# Editing a minibinder against KhpA

The target is the bacterial RNA-binding protein KhpA.

Target sequence: MKELVEYIAQSLVDHPDQVRVTEEISDDQIKFRLSVAPEDLGKVIGVGGQVIHSIRNVVQAGGLKENKRVQIEAVKGGSDLVSN

Starting binder sequence: SMSLEDENFVKGFREAANLIRAAYGKPPSPRSEKVVDRFVEKAKKEPDASVKDMLEYLKELRKVVEND

Co-folded model of the target and the binder:
Amino acid sequence: MKELVEYIAQSLVDHPDQVRVTEEISDDQIKFRLSVAPEDLGKVIGVGGQVIHSIRNVVQAGGLKENKRVQIEAVKGGSDLVSN
Amino acid sequence: SMSLEDENFVKGFREAANLIRAAYGKPPSPRSEKVVDRFVEKAKKEPDASVKDMLEYLKELRKVVEND
Repeated sequence: MKELVEYIAQSLVDHPDQVRVTEEISDDQIKFRLSVAPEDLGKVIGVGGQVIHSIRNVVQAGGLKENKRVQIEAVKGGSDLVSN
Repeated sequence: SMSLEDENFVKGFREAANLIRAAYGKPPSPRSEKVVDRFVEKAKKEPDASVKDMLEYLKELRKVVEND
């Protein structure tokens, strides 16, 4: 499912090379953190959150096939790696 | 016959297809709808249609949409 999230996000953004997906697996849940270039965040969220809502629906449908409940959030990339 | 889980899986694929079409500024076309129809038929005939299958069909869809 990680690869599915990556592919969809890469298809939507101007900087597909900056798309990163991490996963946190617990009992029956997977939480995906979708990192995109800062200027691409709006493309992944969409007007009124319509795009991220559709992405969530897609991956939740896939998660049911694997008996997992799926959460997804989008974050700005690059800046998360900055340390003092 | 398809289960509710499989119906949601097909719906999810259609949503992903629409996201890709919108990203390329392309309406549905006969060629891109053919890819969607093939995925739907696979999901109906094969109870083990998987996320990997969805990914493969989305890759094909994107190539078709890019050339529409």

All structures and binding effects described here are computed, not measured.

## 1. N8→Y and A49→W

Engineered into the starting binder, N8→Y and A49→W loosen predicted binding. On binder helix 1, N8 only grazes target A61 and L64, whereas tyrosine rests against both and Q60. The loop tryptophan keeps alanine's backbone hydrogen bond to target K65. However, binder D6 loses its salt bridge to K65, and binder V51 leaves target G62, so the added bulk may disturb the surrounding fit. The starting design is retained.

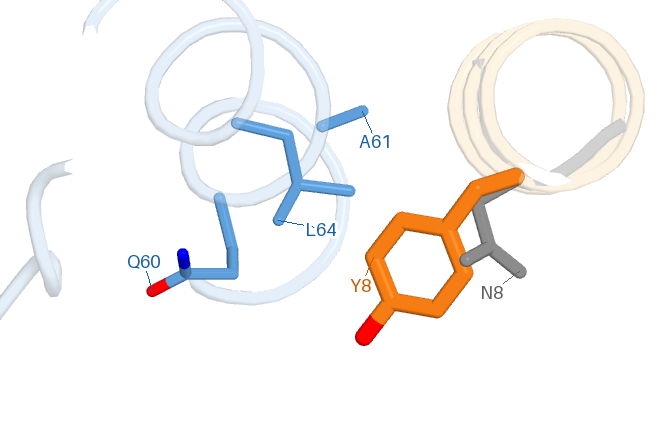
N8→Y beside target Q60, A61 and L64, with the old side chain gray, the new one orange and target residues blue. Each close-up shows one of several predicted models, with close polar atoms joined by dashes; the discussion ignores those that don't recur across predictions.

## 2. G12→S and L55→V

The variant with G12→S and L55→V is predicted to bind worse and is dropped. Unlike glycine, serine hydrogen-bonds to the backbone of target N57 and sits firmly against V58, but binder E15 loses its own bond to N57. On helix 3, valine keeps leucine's contacts with target E3 and L4 but misses Y7. These losses apparently outweigh the gains.

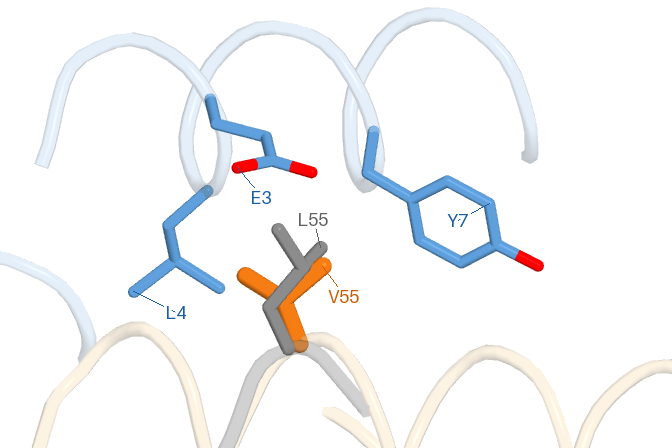
L55→V with target E3, L4 and Y7.

## 3. A23→M and K59→V

With A23→M and K59→V, predicted affinity falls sharply, and neither edit is kept. Originally, binder A23 touches target L12 and binder K59 lies against target Y7. The variant cannot be placed reliably on the target, so there are no new contacts to explain the loss.

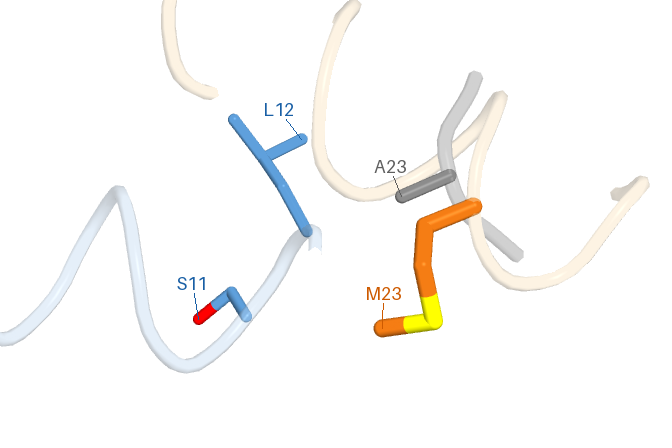
A23→M with target S11 and L12.

## 4. E5→A and K59→M

Grafting E5→A and K59→M onto the best design so far leaves its predicted grip about the same. Alanine gives up glutamate's contacts with target L64 and K65, while methionine lies against target Y7 as lysine did. Binder E5 and the charge of K59 may both be dispensable, although opposing effects could cancel. The starting design stays.

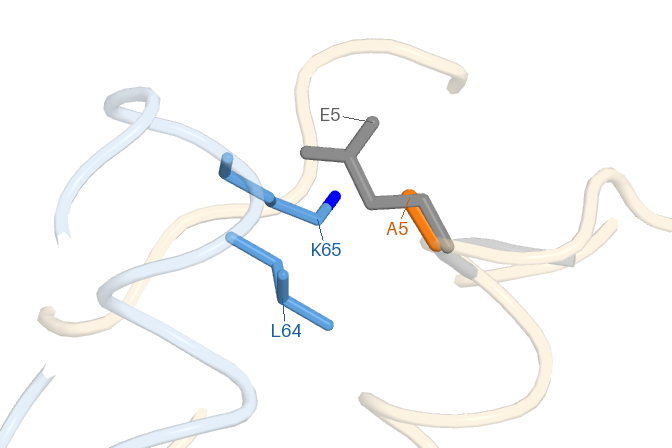
E5→A with target L64 and K65.

## 5. L19→K and L55→Y

Built into the best design so far, L19→K and L55→Y greatly weaken predicted binding and are discarded. Beforehand, binder L19 meets target V51 and S54, and binder L55 meets target E3, L4 and Y7. No dependable binding arrangement emerges afterward. Burying a charge or crowding in a ring could be costly, but both explanations are conjecture.

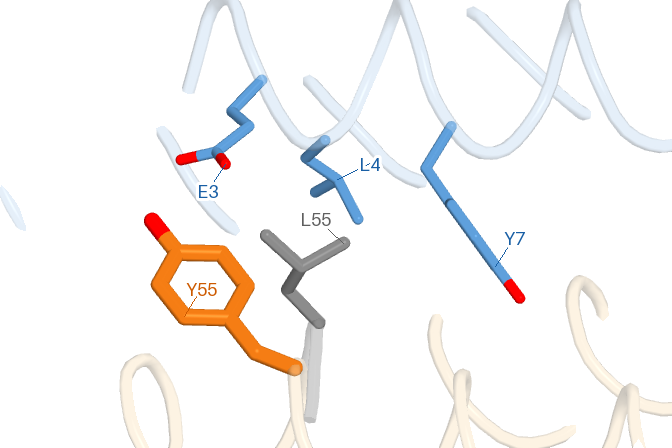
L55→Y laid onto the earlier design's pose, with target E3, L4 and Y7.

## 6. L19→A and K59→R

The variant carrying L19→A and K59→R is expected to bind far worse and is set aside. Where leucine fits against target V51 and S54, alanine merely brushes L12 and V51. Arginine preserves contact with target Y7 and adds a backbone hydrogen bond, though binder R62 stops packing there. Lost hydrophobic contact at position 19 is a plausible cause, consistent with variant 5.

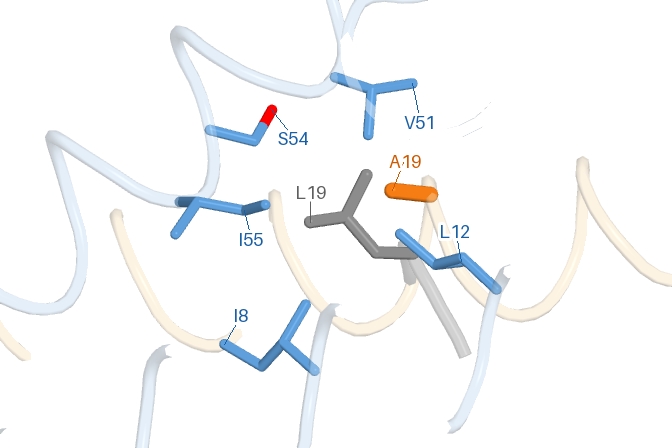
L19→A with target I8, L12, V51, S54 and I55.

## 7. D6→N and L61→F

With D6→N and L61→F, predicted affinity rises, making this the best design so far. Neutral asparagine replaces aspartate's salt bridge to target K65 with a hydrogen bond. Binder position 61 has no lasting target contact as either leucine or phenylalanine. The ring might improve the binder's internal packing, but the interface contacts do not explain the gain.

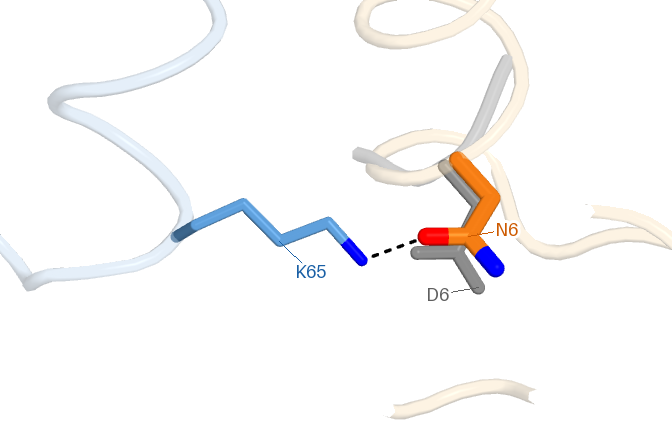
D6→N with target K65.

## 8. E15→Y and M54→A

Adding E15→Y and M54→A to this new design greatly loosens its predicted grip, so both are dropped. Tyrosine leans on target Q50 and S54 but forfeits glutamate's hydrogen bonds to S54 and N57. Alanine scarcely reaches target L4, which methionine covered. Either the polar loss or the hydrophobic loss could be responsible.

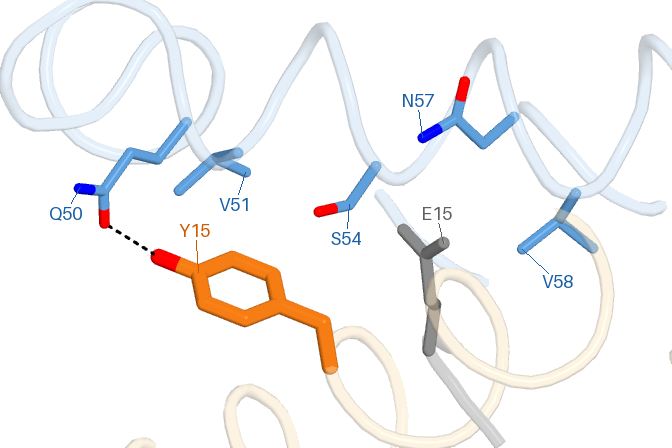
E15→Y with target Q50, S54 and N57.

## 9. E15→R and R62→T

Introduced into the best design so far, E15→R and R62→T severely weaken predicted binding and are rejected. Arginine at 15 only skims target S54, N57 and V58, without glutamate's hydrogen bonds. Threonine at 62 bonds to target Y7 but loses the original packing on Y7 and S11 and the bond to S11. Being polar seems insufficient without suitable reach and geometry.

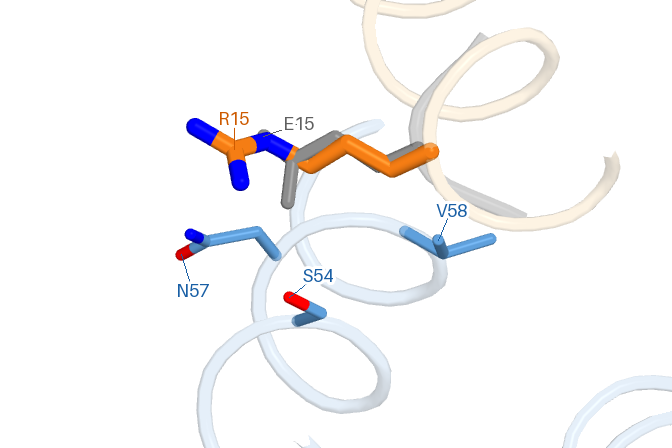
E15→R with target S54, N57 and V58.

## 10. A23→Y and M54→W

The A23→Y and M54→W variant is predicted to bind far worse and is not kept. Tyrosine extends beyond target L12 to hydrogen-bond with D14 and the V13 backbone. Tryptophan retains target L4 and adds V58. Meanwhile, binder E15 loses target N57, and binder V51 loses target G62. The large rings may win local contacts by displacing more useful ones.

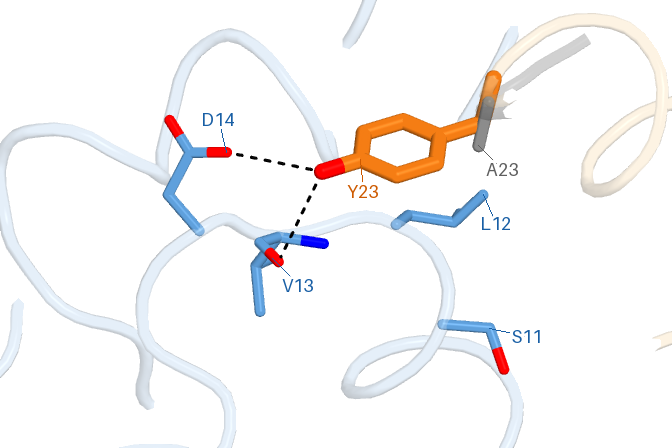
A23→Y with target S11, L12, V13 and D14.

## 11. E5→R and A23→R

With E5→R and A23→R, computed affinity goes down, and the pair is dropped. Position 5 loses its hydrogen bond to the backbone of target K65. Arginine at 23 keeps target L12, bonds to the L12 and V13 backbones and forms a salt bridge with D14. Yet binder N6 loses its bond to K65, and binder A16 leaves target V58. Again, local gains may come at a cost elsewhere.

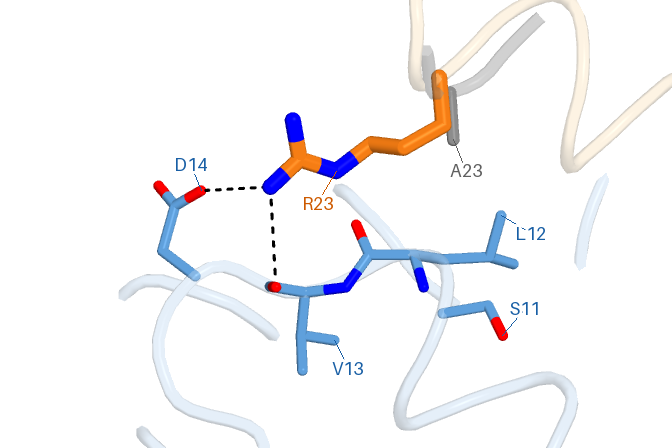
A23→R with target S11, L12, V13 and D14.

## 12. N8→K, F9→L and K11→E

Grafting N8→K, F9→L and K11→E onto the best design so far improves its predicted grip, and all three carry forward. Lysine settles against target A61 and L64, which asparagine only grazed, probably using its long hydrocarbon stem. Leucine touches target A61 and K65 more lightly than phenylalanine and loses G62. Position 11 remains without stable target contact, though glutamate there might steady the helix by pairing with binder K8. No single edit can be credited.

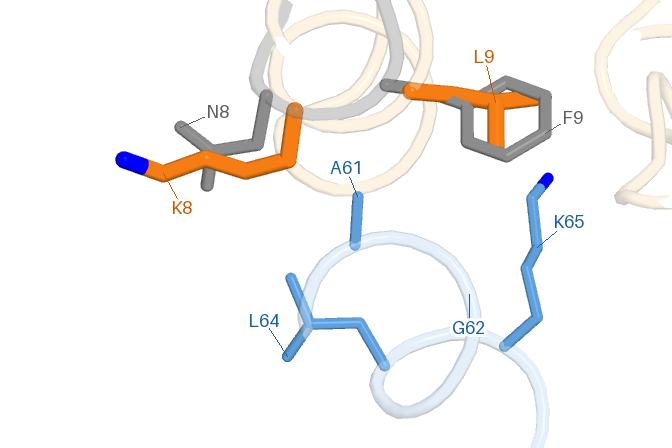
F9→L and N8→K with target A61, G62, L64 and K65.

## 13. Y24→T and A49→E

Engineered into the updated design, Y24→T and A49→E greatly loosen predicted binding and are discarded. Threonine loses tyrosine's faint contact with target S11, and position 49 loses its backbone bond to target K65. That lysine now forms a salt bridge with binder D48 and no longer bonds to binder N6, suggesting an unfavorable rearrangement around the loop. Binder E15 also loses its bond to target S54.

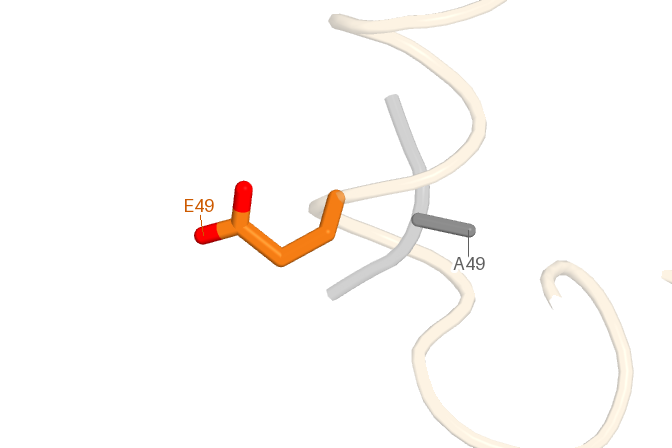
A49→E, with no target residue near enough to draw.

## 14. E15→S and R62→L

The variant with E15→S and R62→L is expected to bind far worse and is dropped. Serine appears too short to reproduce glutamate's hydrogen bonds to target S54 and N57. Leucine keeps arginine's contact with target Y7, but its side chain cannot hydrogen-bond to S11. As in variant 9, both positions change together, so their shares of the loss are unknown.

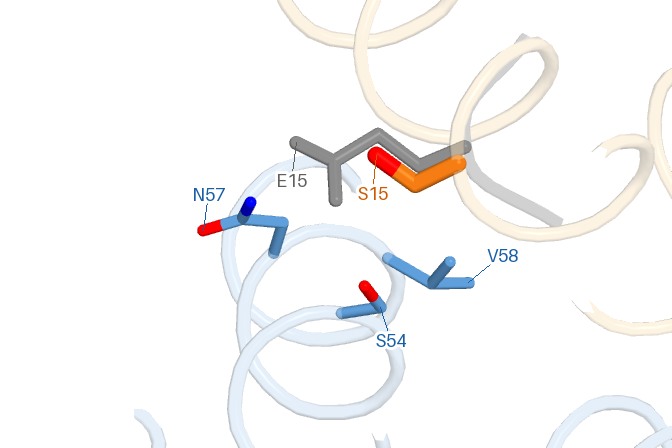
E15→S with target S54, N57 and V58.

## 15. E5→D and L58→Y

With E5→D and L58→Y, predicted affinity drops steeply, and neither edit is retained. The shorter aspartate hardly reaches target L64 and K65, where glutamate rested. Tyrosine turns leucine's light contact with target L4 and Y7 into fuller packing that includes I8. However, binder E15 loses target N57 and binder L55 loses target E3, perhaps because the ring shifts the helices.

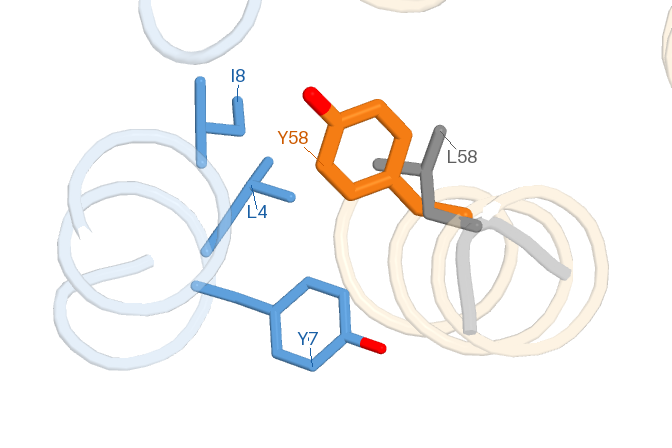
L58→Y with target L4, Y7 and I8.

## 16. A16→F, I20→R and L58→M

Adding A16→F, I20→R and L58→M to the best design so far greatly weakens its modelled grip, so all are rejected. Position 16 keeps target I8 and adds S11, position 20 supplements its S11 contact with a bond to that residue's backbone, and methionine engages target L4, Y7 and I8 more fully than leucine. Binder R62 loses its bond to S11, which may reflect crowding there.

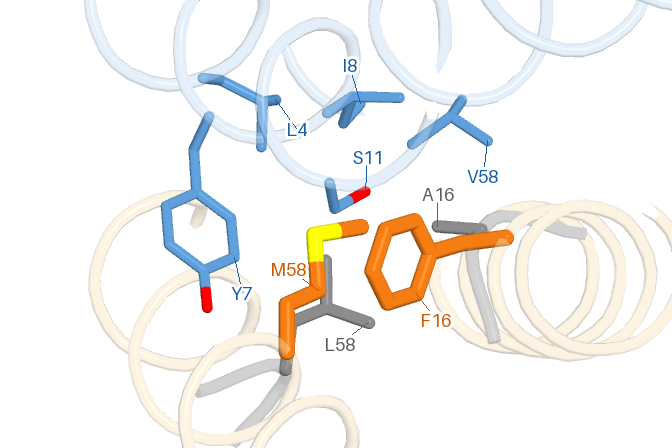
L58→M and A16→F with target L4, Y7, I8, S11 and V58.

## 17. S32→D and A49→V

Built into the best design so far, S32→D and A49→V tighten predicted binding, and both are kept. Position 32, on helix 2, has no persistent target contact before or after. Valine preserves alanine's backbone bond to target K65. Binder R62 gains a hydrogen bond to target Y7, while binder E15, A16 and M54 lose some packing. The benefit may be indirect, as these contacts give no clear explanation.

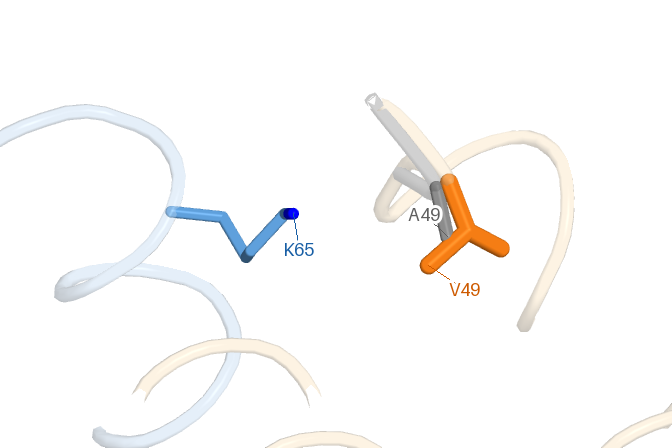
A49→V with target K65.

## 18. V51→I and R62→I

The variant carrying binder edits V51→I and R62→I is predicted to bind far worse and is dropped. Isoleucine at 51 meets target M1, L4 and G62, just as valine does. At 62 it still touches target Y7 but loses arginine's hydrogen bonds to Y7 and S11. That makes position 62 the likelier cause, although binder N6 and P47 also lose their bonds to target K65.

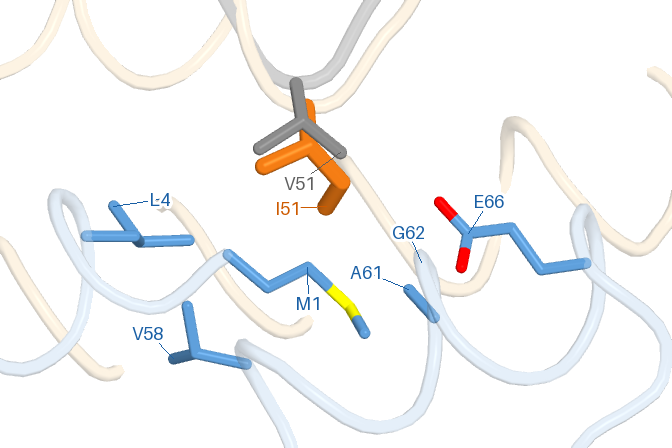
Binder V51→I with target M1, L4 and G62.

## The final design

The best design overall is variant 17, which is predicted to bind far better than the start. It carries D6→N, N8→K, F9→L, K11→E, S32→D, A49→V and L61→F.

Final binder sequence: SMSLENEKLVEGFREAANLIRAAYGKPPSPRDEKVVDRFVEKAKKEPDVSVKDMLEYLKEFRKVVEND

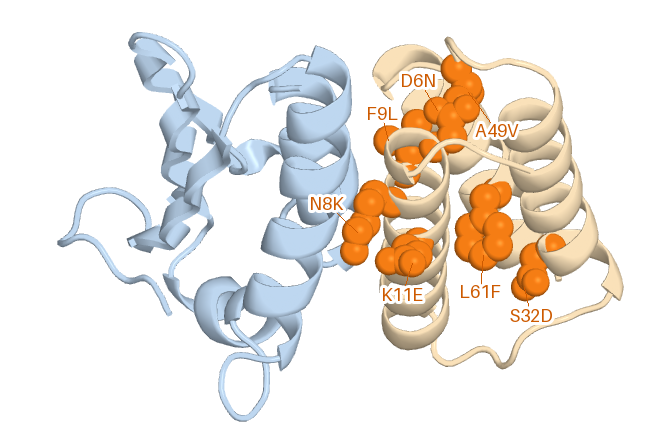
The final complex, with the target pale blue, the binder pale orange and side chains that differ from the start as orange spheres.

## What KhpA wants from a binder

Because every variant combines edits, preferences at single positions are inferences. The predictions favor a hydrophobic center of moderately sized side chains: binder L19 against target L12, V51 and S54; binder V51 against target M1, L4 and G62; and binder L55 and L58 against target Y7, with L55 also covering E3 and L4. Small alanines suit binder positions 16 and 23, opposite target V58 and L12.

Around this center, they favor specific hydrogen bonds. Binder E15 reaches target S54 and N57, and binder R62 reaches target Y7 and S11. Every variant replacing either is predicted to bind far worse. Target K65 is met by binder N6 and the loop backbone at P47 and V49, while binder K8 rests on target L64.

The predictions argue against shortening or charging binder L19, changing the size of L55, enlarging positions 16, 23 or 58, and placing tryptophan or glutamate at 49, even where new contacts appear. The favored variants leave the central side chains intact and pair edits near target L64 and K65 with edits outside the interface.